An isoleucine on a short helix, with a loop methionine and a loop phenylalanine nearby, was the landmark of this site on a phytocyanin domain-containing protein from Apioideae. The binder was an 85-residue minibinder. All structures and binding changes here came from computation, and none was measured.

Target sequence: MAAAGRHRHHLHHHHGHKSHETVHFKPSTDTVPFPSIPWIVPAVYNVSWNFNVKDWPHSNSTFRAGDILVFNYDQDLHNVVPVDEANYLNCSIPEVAAVIYNSGHDSIVLGPGTNYFICGTMGHCIAGMLMNVTAT

Starting binder: MKTDAERLREIKRRLIELAERHGVELVEAPVDDSGERILVPKGGSKFERFMRKIFFYLARIRRGELGGLEHDIEVARRALERLAR

The binder's second helix initially lay against target M122, G123 and I126 and reached N90, while its third helix covered target F51 and much of the stretch from G123 to G128. Every swap below was in the binder, and each variant was built on and compared with the best design so far.

The first variant was G68K, at a loop glycine with no steady target contact. Predicted binding was enhanced by it, and it became the best design so far. The lysine found no lasting partner either, so the contacts did not explain the gain.

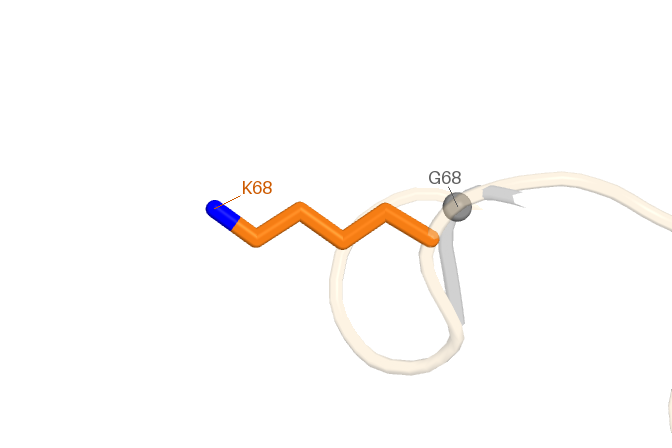
G68K, with no target residue near enough to draw; close-ups show the old side chain in gray, the new one in orange and target residues in blue. Here and below, any dashes link polar atoms that lie close in one sampled model; the text follows the consensus of the predictions, so the two can differ.

K53I/R78E changed both helices. K53 had hydrogen-bonded to the backbone of target N90 and rested against N90 and I126, while R78 had lain on target F51 and A127. This sequence was predicted to bind far more loosely. It had no reliable placement on the target, and the two swaps' effects could not be separated.

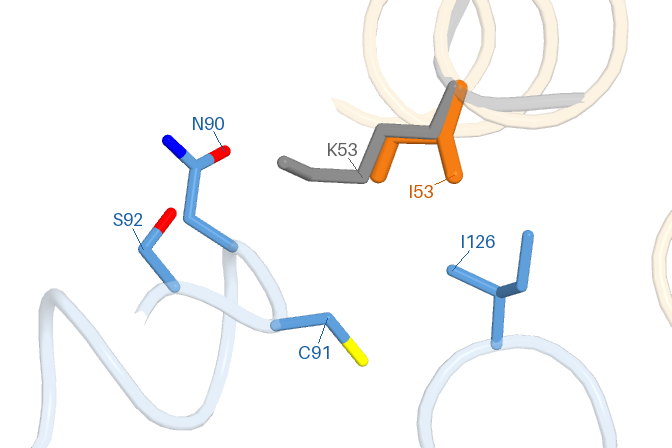
K53I laid onto the earlier design's pose, with target N90, C91, S92 and I126.

F56I/R85Q replaced a second-helix phenylalanine and the terminal arginine, neither in regular contact with the target. Under these swaps the modelled interface became stronger, and both were carried forward. The new residues also stayed out of the interface, so any benefit was presumably indirect.

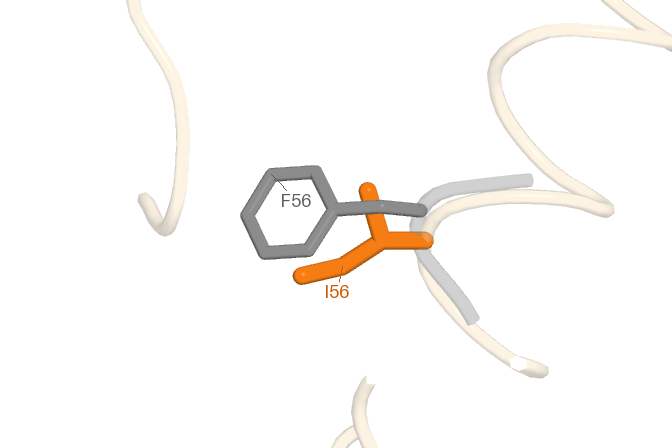
F56I, with no target residue close enough to show.

L66Y altered a loop leucine that only grazed target M122. The computed outcome was a greatly destabilized complex. Tyrosine grazed M122 too, leaving the loss unexplained by contacts, though the larger ring may have fitted the binder's loop poorly.

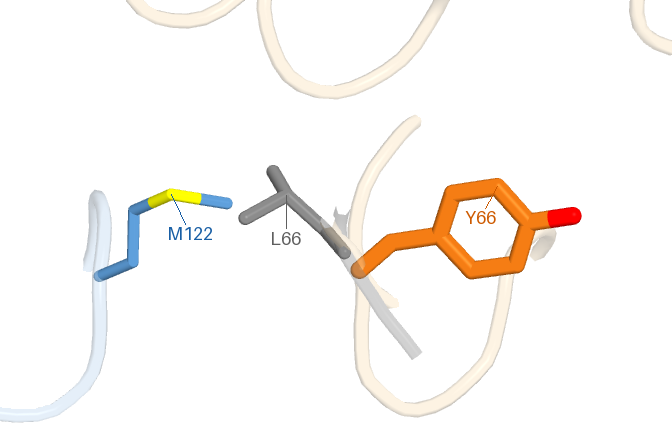
L66Y beside target M122.

R60F/R82I exchanged two arginines for hydrophobic residues. R60 had leaned on target M122, and R82 had hydrogen-bonded to the backbone of target I126 while touching A127 and G128. According to the model, the pair decreased binding. F60 still met M122, and binder K68 picked up target L77, but I82 kept only A127. An isoleucine side chain cannot donate a hydrogen bond, which was a plausible cost, although R60F may have contributed.

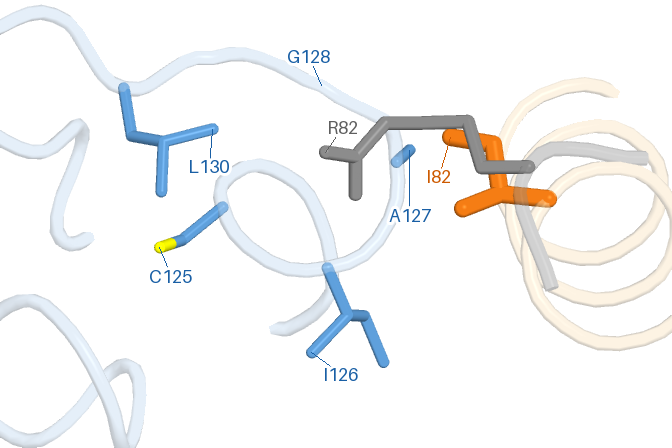
R82I with target C125, I126, A127, G128 and L130.

Next came A79L/R82K. A79 had sat against target I126 and A127, next to where binder R82 bonded to the target backbone. Predicted binding was sharply diminished, and no dependable pose emerged. Leucine may have been too bulky for so close an approach, and lysine may have lacked arginine's reach and bonding geometry.

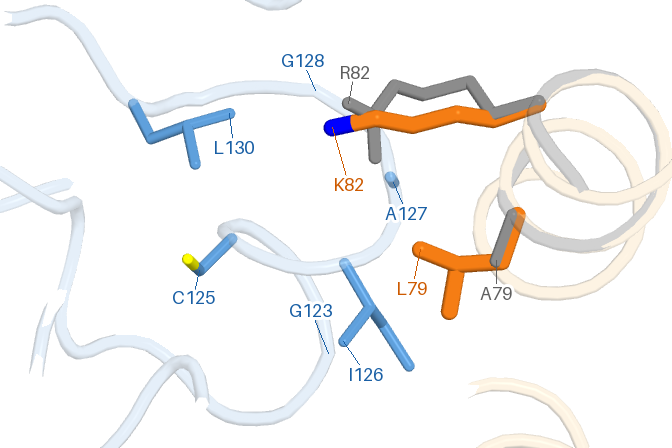
A79L/R82K overlaid on the earlier pose, with target G123, C125, I126, A127, G128 and L130.

In Y57L/L66I, the old tyrosine had covered target M122 and G123, and the old leucine had brushed M122. The variant was expected to bind much more loosely. L57 still reached both residues and I66 settled onto M122, so no lost contact accounted for it. Perhaps a flat ring covered this methionine and glycine surface better than a branched side chain.

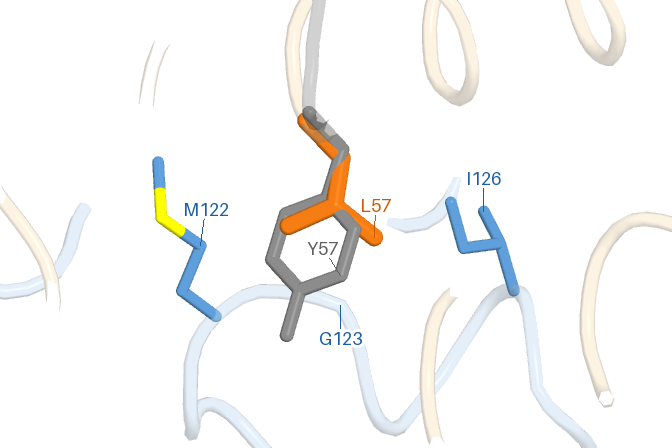
Y57L with target M122, G123 and I126.

R60M/R78W replaced the arginine on target M122 and the one on target F51 and A127. With these swaps the predicted interface became far weaker. The model could not settle on a bound arrangement. Tryptophan's bulk or the loss of R60 could have been responsible, but neither was tested alone.

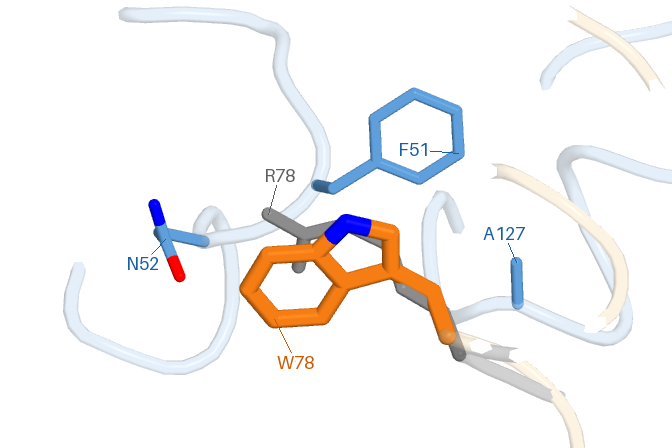
R78W with target F51, N52 and A127.

K53I/H71S removed the lysine at target N90 and I126, along with a histidine that had touched target F51 and hydrogen-bonded to H124. The result was a much less stable modelled complex. I53 lay on target M122 and I126, but S71 had no steady contact. Binder K46 gained a bond to the backbone of target L89 and binder F50 reached target N90 and C91, while binder Y57 and V75 lost target G123. Serine was probably too short to do the histidine's job, though I53 may have shared the blame.

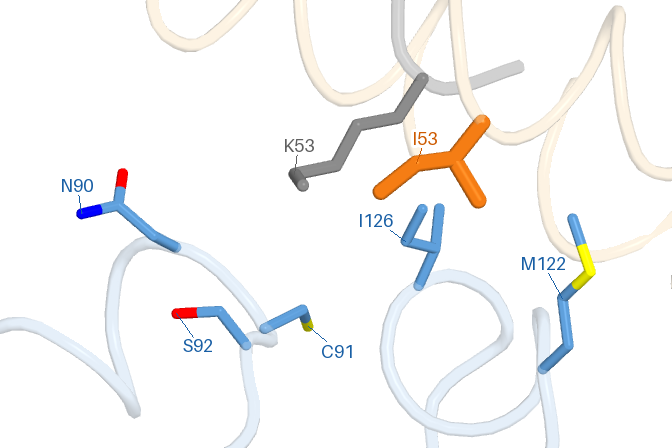
K53I with target N90, C91, S92, M122 and I126.

R78G/A79D changed neighbors that together had covered target F51, I126 and A127. In the model, this decreased binding severely and left no credible pose. Glycine tends to loosen a helix, and aspartate would have pressed a charge against nonpolar side chains, so either could have hurt.

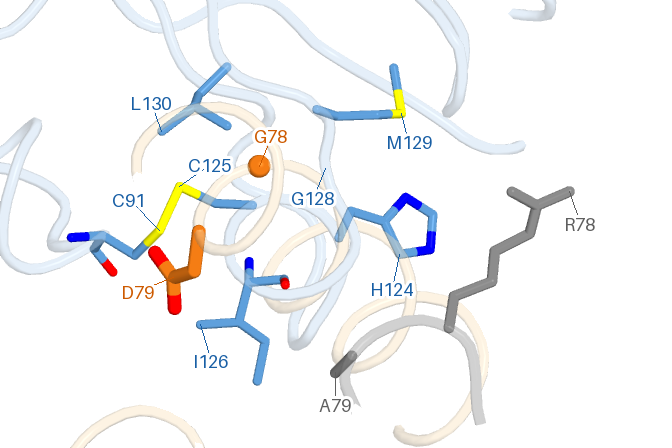
R78G/A79D placed on the earlier pose, with target C91, H124, C125, I126, G128, M129 and L130.

Y57R/R78Y replaced the tyrosine over target M122 and G123 and the arginine over target F51 and A127. Computed binding was greatly diminished. No trustworthy complex was available to inspect, but a flexible, charged side chain seemed a poor substitute for the ring at 57, and a ring at 78 may have crowded the site.

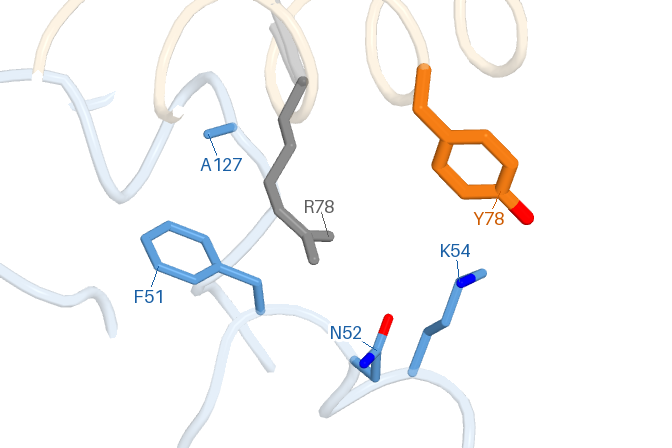
R78Y superimposed on the earlier pose, with target F51, N52, K54 and A127.

K53I/L66I combined swaps at the lysine touching target N90 and I126 and the leucine skimming target M122. This sequence was predicted to hold the target far more loosely, and its position was uncertain. Every variant containing either swap had fared badly, which cast suspicion on both without isolating either.

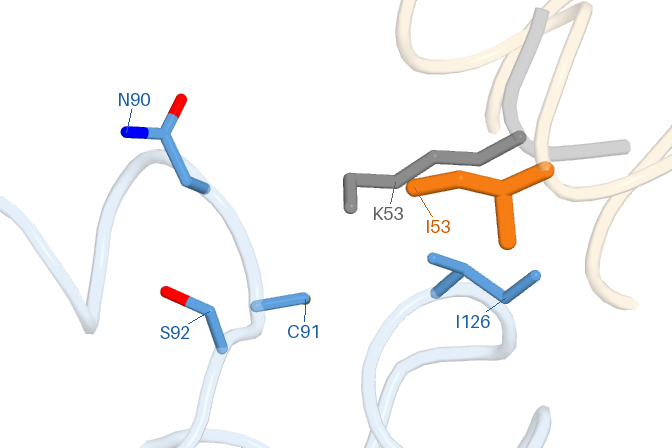
K53I with target N90, C91, S92 and I126.

Y57L/L58A changed the ring on target M122 and G123 and an adjacent leucine with no stable target contact. Under this pair the modelled interface became much weaker, with no well-defined pose. That again suggested a need for the ring, although trimming L58 could also have disturbed the binder's own packing.

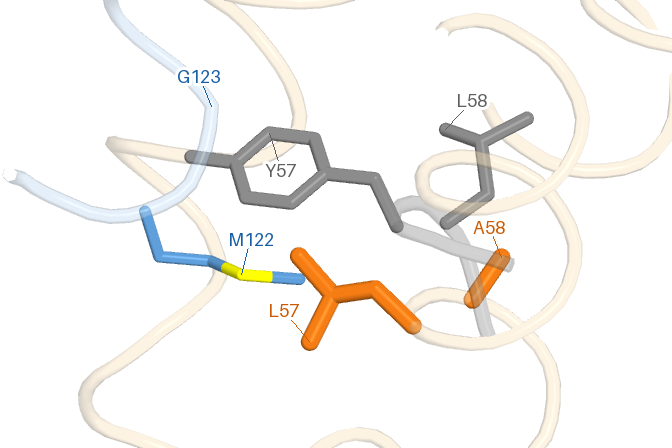
Y57L/L58A laid over the earlier pose, with target M122 and G123.

T3S/K53E altered a loop threonine outside the interface and reversed the charge of the lysine at target N90 and I126. The predicted outcome was a more stable complex, making this the best design so far. S3 made no steady contact, and E53 kept I126 but gave up N90. Binder K46 now bonded to the backbone of target L89, binder F50 gained target N90 and C91, and binder Y57 lost target G123. The lysine's hydrogen bond was evidently dispensable. Charge may have mattered, since the same new contacts had not rescued K53I/H71S, but a contribution from T3S could not be excluded.

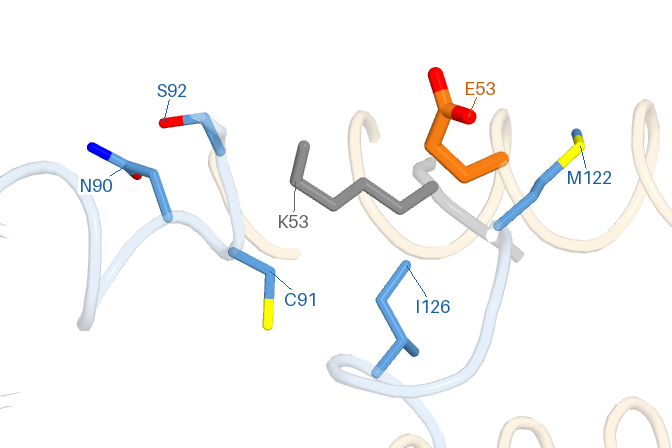
K53E with target N90, C91, S92, M122 and I126.

Y57E was a single swap at the tyrosine, which now rested on target M122 alone. According to the model, it decreased binding drastically. No convincing pose remained. This tied the loss directly to position 57, probably because a carboxylate could not replace a ring against nonpolar methionine.

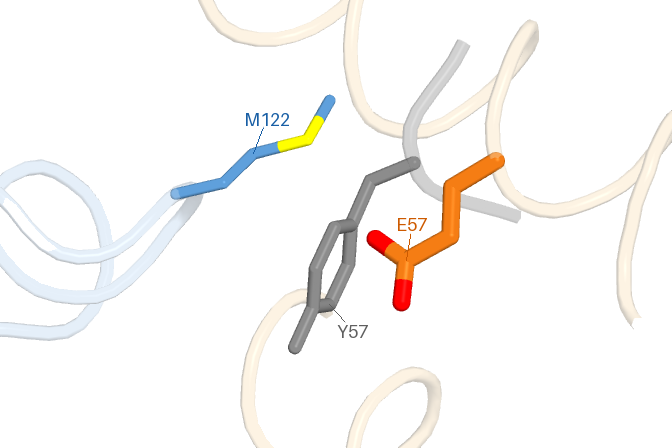
Y57E set onto the earlier pose, beside target M122.

R82Y replaced only the arginine that bonded to the backbone of target I126 and lay along A127 and G128. Predicted binding was heavily diminished, and the binder could not be placed with confidence. As with isoleucine and lysine there, the likely problem was losing arginine's combination of length and a hydrogen-bonding guanidinium tip.

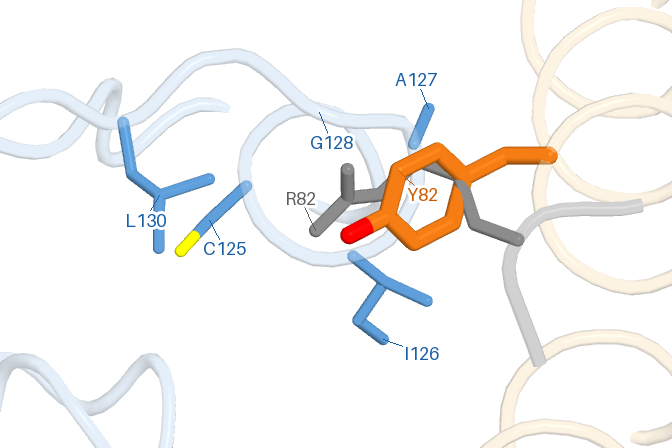
R82Y with target C125, I126, A127, G128 and L130.

K46Y/Y57F changed the lysine bonded to the backbone of target L89 and removed the hydroxyl from the ring on target M122. The sequence was predicted to bind about as tightly as before and was not carried forward. Y46 only brushed L89, while F57 covered target M122 and G123. Binder L66 gained target M122 and binder K68 bonded to the backbone of target D76, but binder F50 lost target N90 and C91, and binder I54 lost target I126. The ring at 57 seemed to matter more than its hydroxyl, although gains and losses may have cancelled.

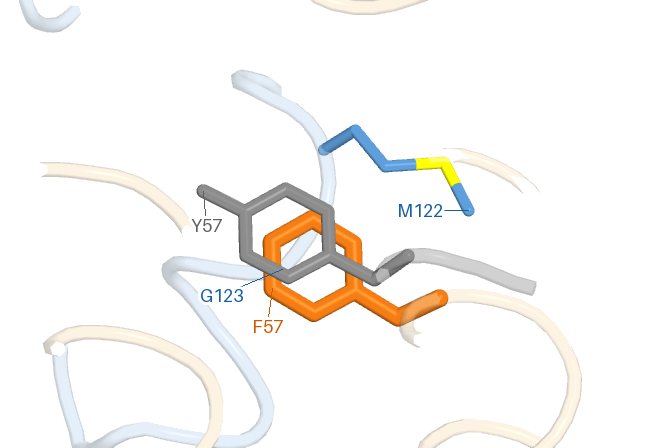
Y57F with target M122 and G123.

F50T/R78L replaced the phenylalanine spanning target N90, C91 and I126 and the arginine on target F51 and A127. With these swaps the computed interface became stronger, and both were kept. T50 touched only I126 and L78 only F51. Binder Y57 regained target G123, while binder E53 and I54 eased away from target I126. Leucine plausibly offered the target's phenylalanine a compact nonpolar partner, and threonine may have let the second helix sit differently, but neither could be credited alone.

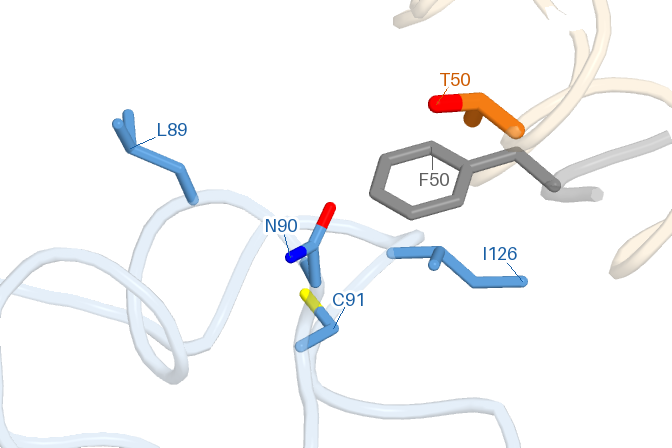
F50T with target L89, N90, C91 and I126.

R49Q/E53N changed an arginine hydrogen-bonded to target N90 and the glutamate that now just skimmed target I126. The predicted outcome was a strongly destabilized complex. Q49 hardly reached N90, N53 rested on I126, and binder K46 lost its bond to target L89. Losing the hydrogen bonds along this edge probably outweighed the added packing.

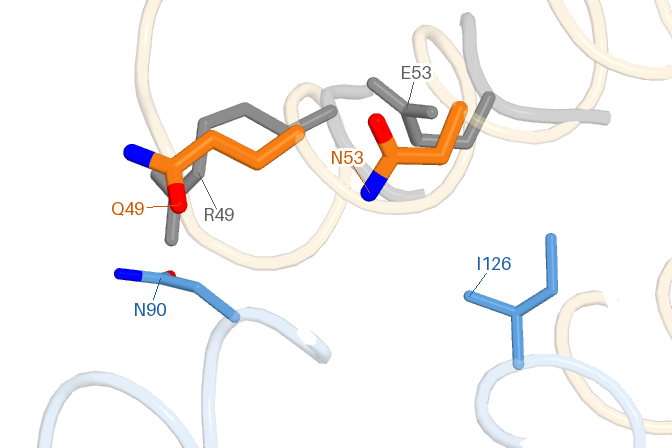
R49Q/E53N with target N90 and I126.

The best design overall was therefore the F50T/R78L variant, carrying T3S/F50T/K53E/F56I/G68K/R78L/R85Q relative to the start. Its predicted binding was far better than the starting binder's, and its interface was modelled with confidence.

Final binder: MKSDAERLREIKRRLIELAERHGVELVEAPVDDSGERILVPKGGSKFERTMREIFIYLARIRRGELGKLEHDIEVARLALERLAQ

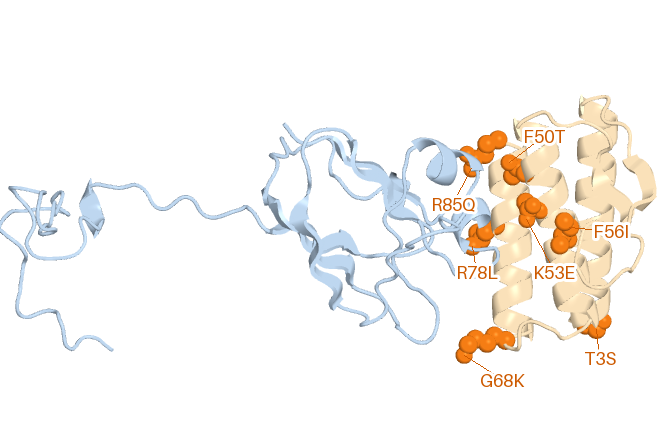
The whole final complex, with the target in pale blue, the binder in pale orange and side chains that differ from the start as orange spheres.

For this target, the predictions favored an aromatic ring at binder position 57 over target M122 and G123, and arginine at 82 to bond to the backbone of target I126. Single swaps supported the importance of both positions. Paired swaps pointed less firmly to histidine at 71 for target H124 and F51, a small alanine at 79 against target I126 and A127, and leucine at 78 on target F51. Binder V75, never varied, lay on target F51, G123 and H124, while binder R60 met target M122 and binder K68 met target L77. On the second helix, the favored design had threonine at 50, glutamate at 53, and long hydrogen-bond donors, K46 and R49, reaching target L89 and N90.

The predictions disfavored glutamate at 57 and tyrosine at 66 or 82. In combinations, they also went against other nonaromatic residues at 57, isoleucine at 53, serine at 71, bulk or charge at 79, and glycine, glutamate or large rings at 78. Added hydrophobicity was no general route to better predicted binding, which seemed to depend on fitting each side chain to its patch while keeping the hydrogen bonds to target H124, I126 and the L89 and N90 edge.